# Designing a minibinder against a DUF2829 domain-containing protein

A tryptophan on a target loop was the most distinctive residue of this site, and several helices of the starting 91-residue minibinder met around its broad ring. All structures and binding outcomes described here came from computation, and none from experiment.

Target sequence: MNIRDAVREAERVGAKGIEREPYGLFIKPTNTTDCCIICTPWKKVPRWEPNYDDLASDDWYVVPEKGSDKNV

Starting binder: NREARSLMKEVEKTLADLEKKGEMNRKNLEKLFRKVKRRAKKMSRRSKKLVIRFLKNQLQVVRQSPERDQNSLDMQKLLEDLIREIEKEVQ

This is the structural model for those sequences.
Amino acid sequence: MNIRDAVREAERVGAKGIEREPYGLFIKPTNTTDCCIICTPWKKVPRWEPNYDDLASDDWYVVPEKGSDKNV
Amino acid sequence: NREARSLMKEVEKTLADLEKKGEMNRKNLEKLFRKVKRRAKKMSRRSKKLVIRFLKNQLQVVRQSPERDQNSLDMQKLLEDLIREIEKEVQ
């Protein structure tokens, strides 16, 4: 799905965030001054600066729980 | 692509362990990235492209992080060099 639909679906189902296939960054969308947050096992970076490809891609998907096993 | 996924998980775990210990320095990053380079060069063209995408994502994290100390600058440079080296194998 595109990033708009992924963010809306994540909110609808109470998901932890969104990511791109395959093996994209985990993004937590917020309406706070932190904006969208990059979350990795070693770093969290507020106010994510997406590139053109991040915005234009349709390979986004919803992550129901942070730390869930994604064996795909 | 299981090998690419395995490598990515190993890199993230190693980076997390290094960060937790306060040992994310040039020496340890060079060791990790030499391992990544060695393993990625043996992968298929498709798997190499996945590893490049993953490394570019790690570079995005470093570039957008507020820290500007020498270890952060070293990590950025090491990632840039690693990506370039693996890209030569694909292009």

The tryptophan was target W42, flanked by P41 and K43. Binder helix 1 also reached target Y23, while helix 3 ran past target E21, L25 and E49. Each mutant was built on the best design so far, called the current lead, and compared with it.

## Q64Y

Q64Y sharply reduced predicted binding and was discarded. On binder helix 3, Q64 had rested against target E49 and hydrogen-bonded to its backbone. Tyrosine kept the contact but lost the bond. Binder Q60 took up a bond to that backbone and left target L25, apparently a poor exchange.

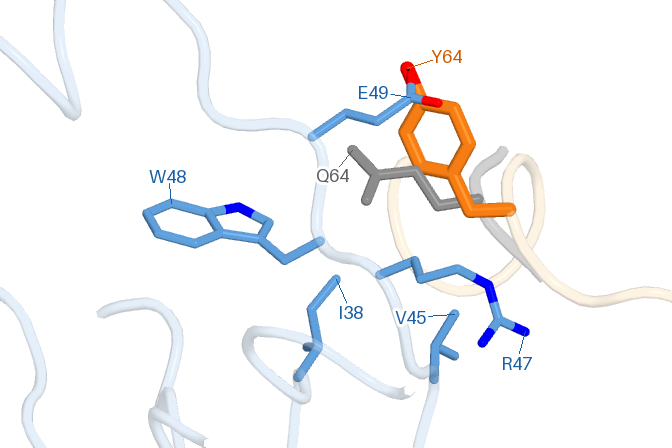
Q64Y near target I38, V45, R47, W48 and E49, with the old side chain gray, the new one orange and target residues blue. Here and below, any dashes link polar atoms that lie close in one sampled model; the discussion ignores those that don't recur across predictions.

## M75F

With M75F, predicted binding was essentially unchanged, so methionine stayed. Both side chains reached from binder helix 4 to target W42, suggesting that a flexible hydrophobic chain served as well as an aromatic ring.

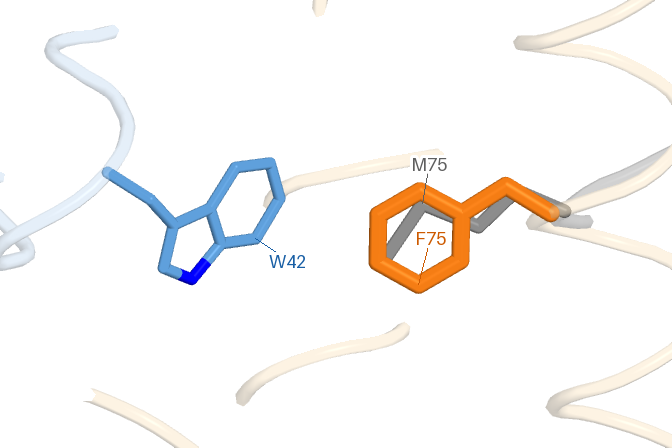
M75F beside target W42.

## E12K, A16I and Q58V

The modelled interface deteriorated with E12K, A16I and Q58V, and none was kept. On binder helix 1, K12 left target P41 and only grazed Y23 and W42, while I16 retained alanine's contacts. On helix 3, valine could not reproduce the hydrogen bond from Q58 to target W42. Binder M24 and V61 also lost that ring. A looser hold on W42 was a plausible cause, though no change was isolated.

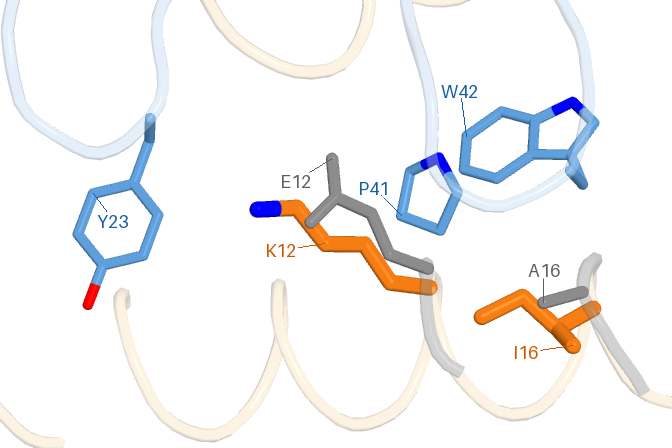
A16I and E12K near target Y23, P41 and W42.

## R5E

R5E improved predicted binding and became the current lead. On binder helix 1, arginine had lain against target Y23 and hydrogen-bonded to it, whereas glutamate kept only the packing. The contacts did not explain the gain, although reversing the charge may have suited the local electrostatics.

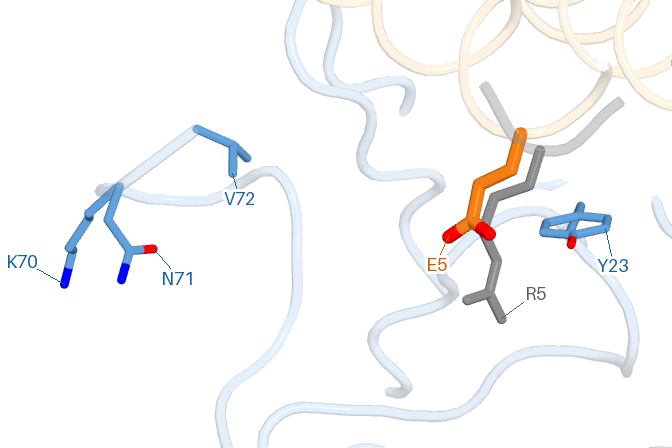
R5E with target Y23, K70, N71 and V72.

## E12N, Q60E and R84K

Predicted affinity rose with E12N, Q60E and R84K, and all three entered the current lead. Binder N12 still met target P41, E60 still met target L25, and K84 on helix 4 remained away from the interface. The gains lay elsewhere: binder E5 hydrogen-bonded to target Y23, and binder Q64 reached target I38. These may have reflected better seating, but no single change could be credited.

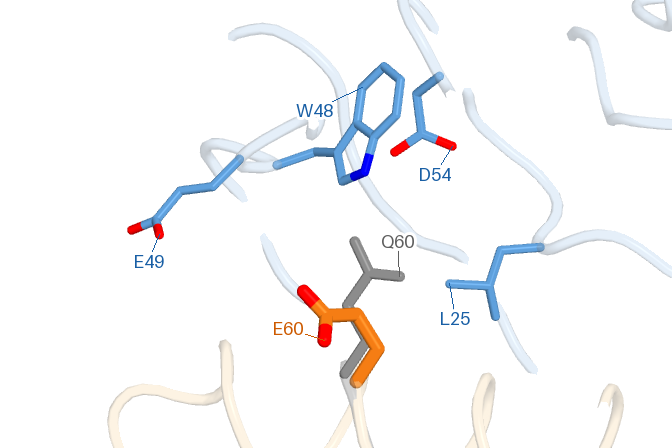
Q60E with target L25, W48, E49 and D54.

## E19Q

E19Q made no real difference to predicted binding and was set aside. On binder helix 1, glutamine leaned on target W42 as glutamate had, so the charge appeared dispensable. A new contact between binder K9 and target V72 brought no evident benefit.

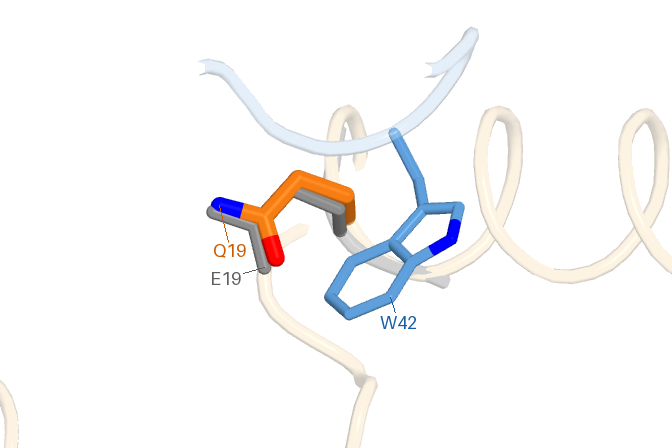
E19Q beside target W42.

## N1L, N57M and E67W

Combining N1L, N57M and E67W made predicted affinity fall steeply, and the set was dropped. Binder L1 lost a faint contact with target Y23. On helix 3, M57 lay against target G24 and L25 without asparagine's hydrogen bond to the Y23 backbone. In a binder loop, W67 met target W42 and K43 but gave up the salt bridge to K43. New salt bridges, from binder E19 to target K43 and binder R53 to target E21, evidently did not compensate.

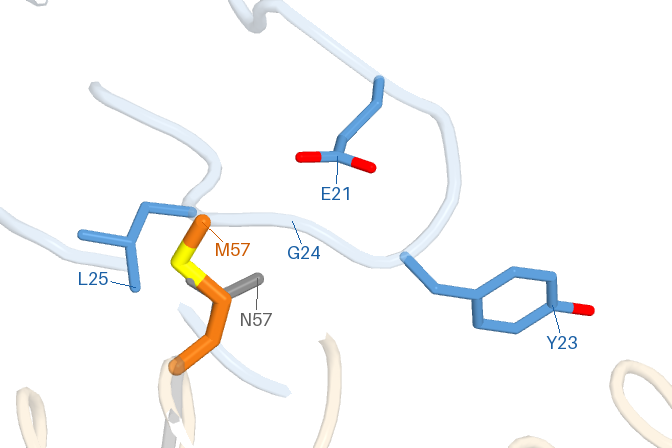
N57M with target E21, Y23, G24 and L25.

## E19T

Predicted binding held level with E19T, which was not adopted. The shorter threonine only brushed target W42, suggesting that binder position 19 contributed little to holding the ring.

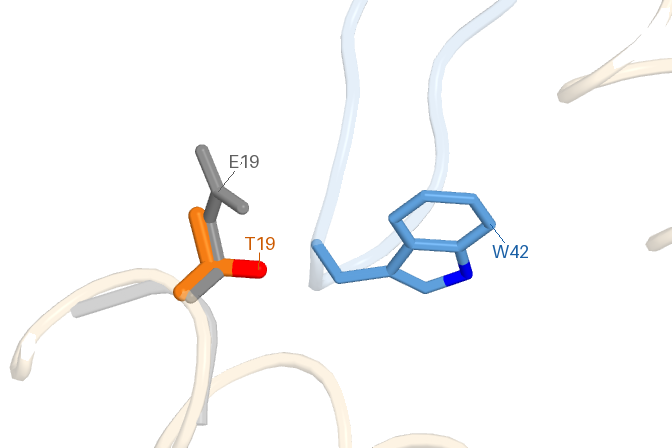
E19T near target W42.

## L73I

L73I left the modelled interface about as good as before, and leucine was retained. Neither isomer at this position on binder helix 4 made lasting contact with the target, consistent with the lack of effect.

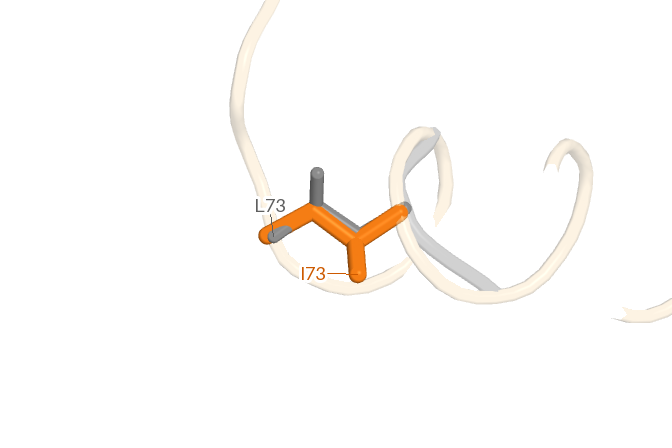
L73I, with no target residue close enough to be drawn.

## N1V

N1V was expected to reduce affinity greatly and was rejected. At the binder's N-terminus, asparagine and valine both only skimmed target Y23, so the contacts offered no explanation. The result did raise the possibility that hydrophobic N1L had contributed to the earlier decline.

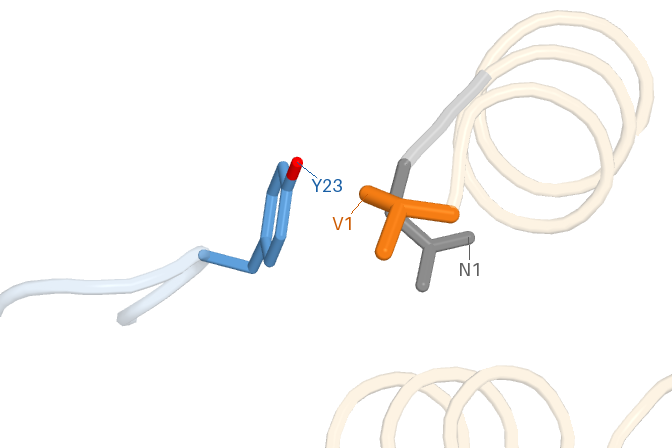
N1V near target Y23.

## E5L, E19P and Q64W

The modelled interface deteriorated badly with E5L, E19P and Q64W, so the current lead stood. Binder L5 touched target Y23 without a hydrogen bond. P19, a residue liable to distort helices, lost target W42, as did binder A16 and M24. Binder W64 met target I38 and W48 but abandoned E49 and its backbone bond. That loss echoed Q64Y, although any of the changes could have mattered.

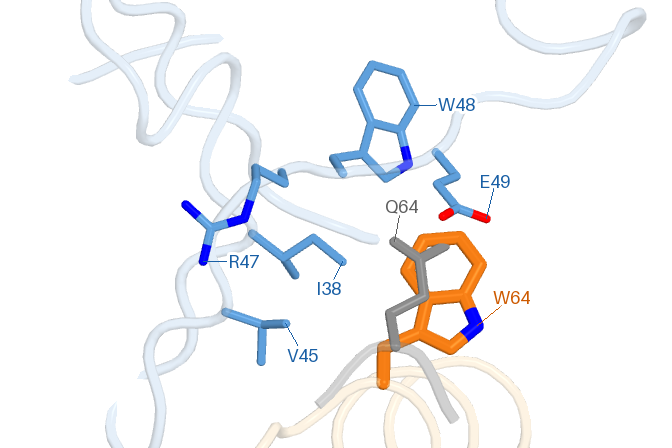
Q64W with target I38, V45, R47, W48 and E49.

## V61I

Predicted affinity fell with V61I, and valine stayed. From binder helix 3, V61 had touched target L25, W42 and K43, and isoleucine added I38 and T40. However, binder E60 lost target L25 and binder V62 lost target W42. The extra methylene group probably crowded a snug position, gaining contacts at its neighbors' expense.

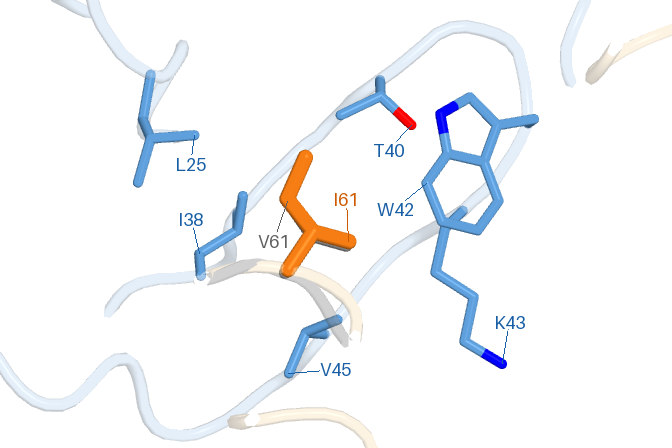
V61I among target L25, I38, T40, W42, K43 and V45.

## E19D

With E19D, predicted binding was about the same, and glutamate remained. Aspartate scarcely reached target W42, and binder A16 and V62 lost the ring too. Evidently, not every lost contact carried a cost.

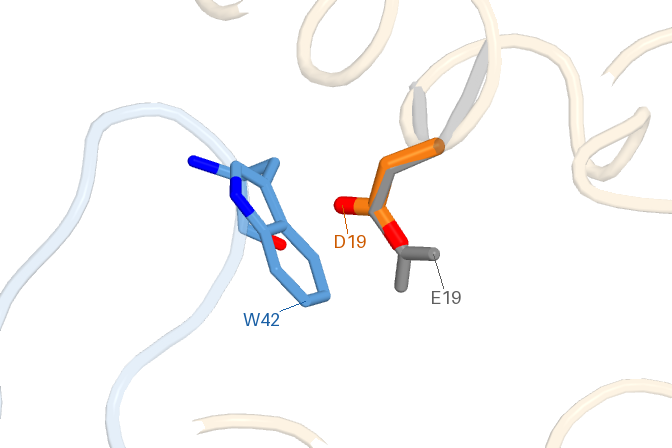
E19D near target W42.

## N12K, R53M and F54K

N12K, R53M and F54K together greatly reduced predicted binding and were not kept. Binder K12 retained target P41 and added V72. On helix 3, M53 moved from target P22 to Y23, and K54 moved from target V72 to Y23. Meanwhile, binder E5 lost its hydrogen bond to that tyrosine and M8 lost contact with it. The new side chains may have displaced helix 1 from the ring.

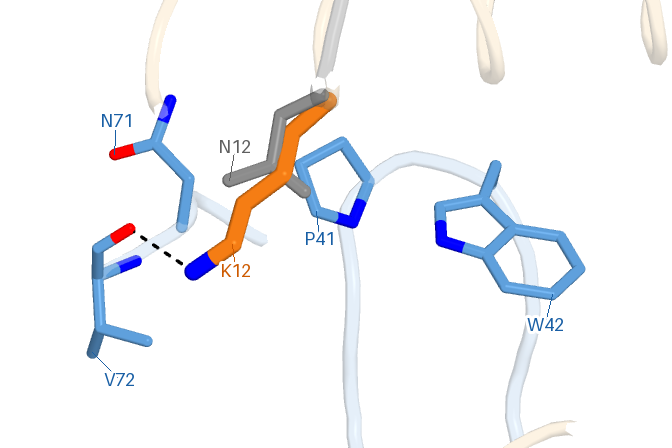
N12K with target P41, W42, N71 and V72.

## N12Q, Q58I and Q76E

Predicted binding was reduced by N12Q, Q58I and Q76E, and the current lead stayed in place. Binder Q12 preserved the contact with target P41, and position 76 on helix 4 remained outside the interface. Binder I58 touched target W42 but could not hydrogen-bond to it, while M24 and V62 lost the ring. As with Q58V, the missing bond was a likely contributor, though not an isolated one.

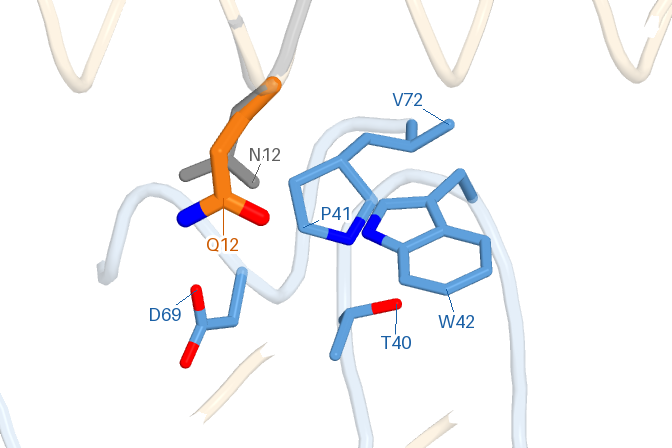
N12Q with target T40, P41, W42, D69 and V72.

## K27S, L50K and N57A

The modelled interface improved with K27S, L50K and N57A, giving a new current lead. Position 27 on binder helix 2 stayed clear of the target, and K50 gave up leucine's contact with target Y23. Binder A57 sat against target G24, losing asparagine's contact with L25 and its bond to the Y23 backbone. Binder K9 and F54 now met target Y23, and R53 traded target P22 for a salt bridge to E21. Alanine facing glycine may have allowed a closer approach, but the changes were only tested together.

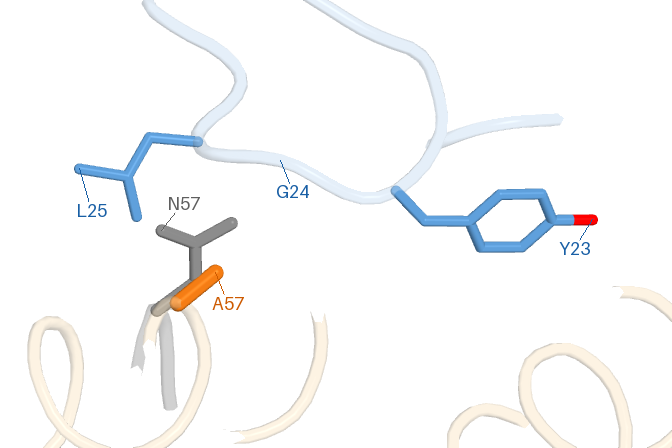
N57A with target Y23, G24 and L25.

## M8Q

M8Q left predicted binding unchanged and was not carried forward. On binder helix 1, glutamine lay against target Y23 just as methionine had, suggesting that reach mattered more here than hydrophobicity.

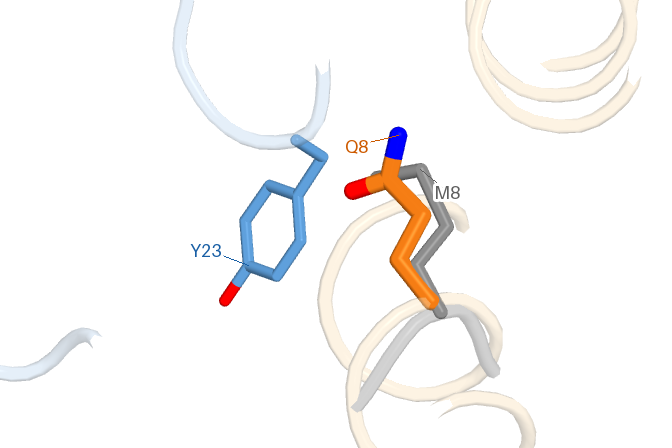
M8Q beside target Y23.

## The resulting design

The best design overall carried R5E, E12N, K27S, L50K, N57A, Q60E and R84K. Its predicted binding was far better than that of the starting design, and its interface was modelled with confidence.

Final binder: NREAESLMKEVNKTLADLEKKGEMNRSNLEKLFRKVKRRAKKMSRRSKKKVIRFLKAQLEVVRQSPERDQNSLDMQKLLEDLIKEIEKEVQ

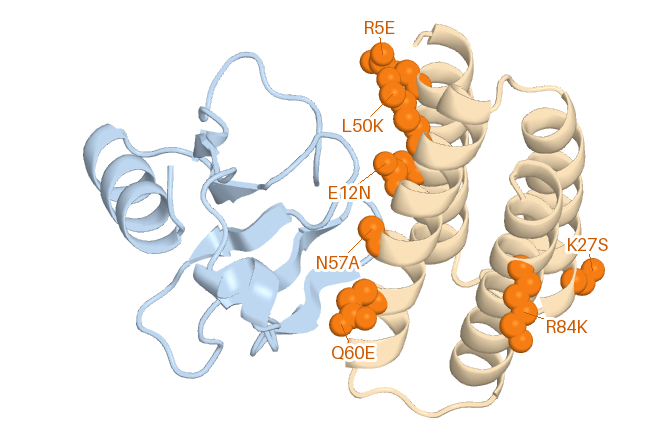
The whole final complex, with the target pale blue, the binder pale orange and side chains that differ from the start as orange spheres.

## What the predictions favored

The predictions favored surrounding target W42 with nonpolar side chains, here binder L15, A16, M24, V61, V62 and M75, plus a hydrogen bond from Q58. Valine suited position 61 better than isoleucine. Position 75 accepted phenylalanine, and position 19 tolerated several polar residues.

Target Y23 was covered by binder E5, M8, K9 and F54, with glutamate preferred to arginine at position 5. Short side chains at binder positions 12 and 57 faced target P41 and G24, although both arrived in combined changes. Polar anchors completed the interface: binder Q64 to the target E49 backbone, R53 to target E21, and E67 to target K43.

The clearest changes to avoid were tyrosine at binder position 64, isoleucine at 61 and, for unexplained reasons, valine at 1. Combined mutants also cautioned against tryptophan at 64, hydrophobic residues at 58, lysine at 12 and proline at 19. Overall, the models favored a close fit that preserved the hydrogen bonds of binder Q58 and Q64 over added hydrophobic bulk.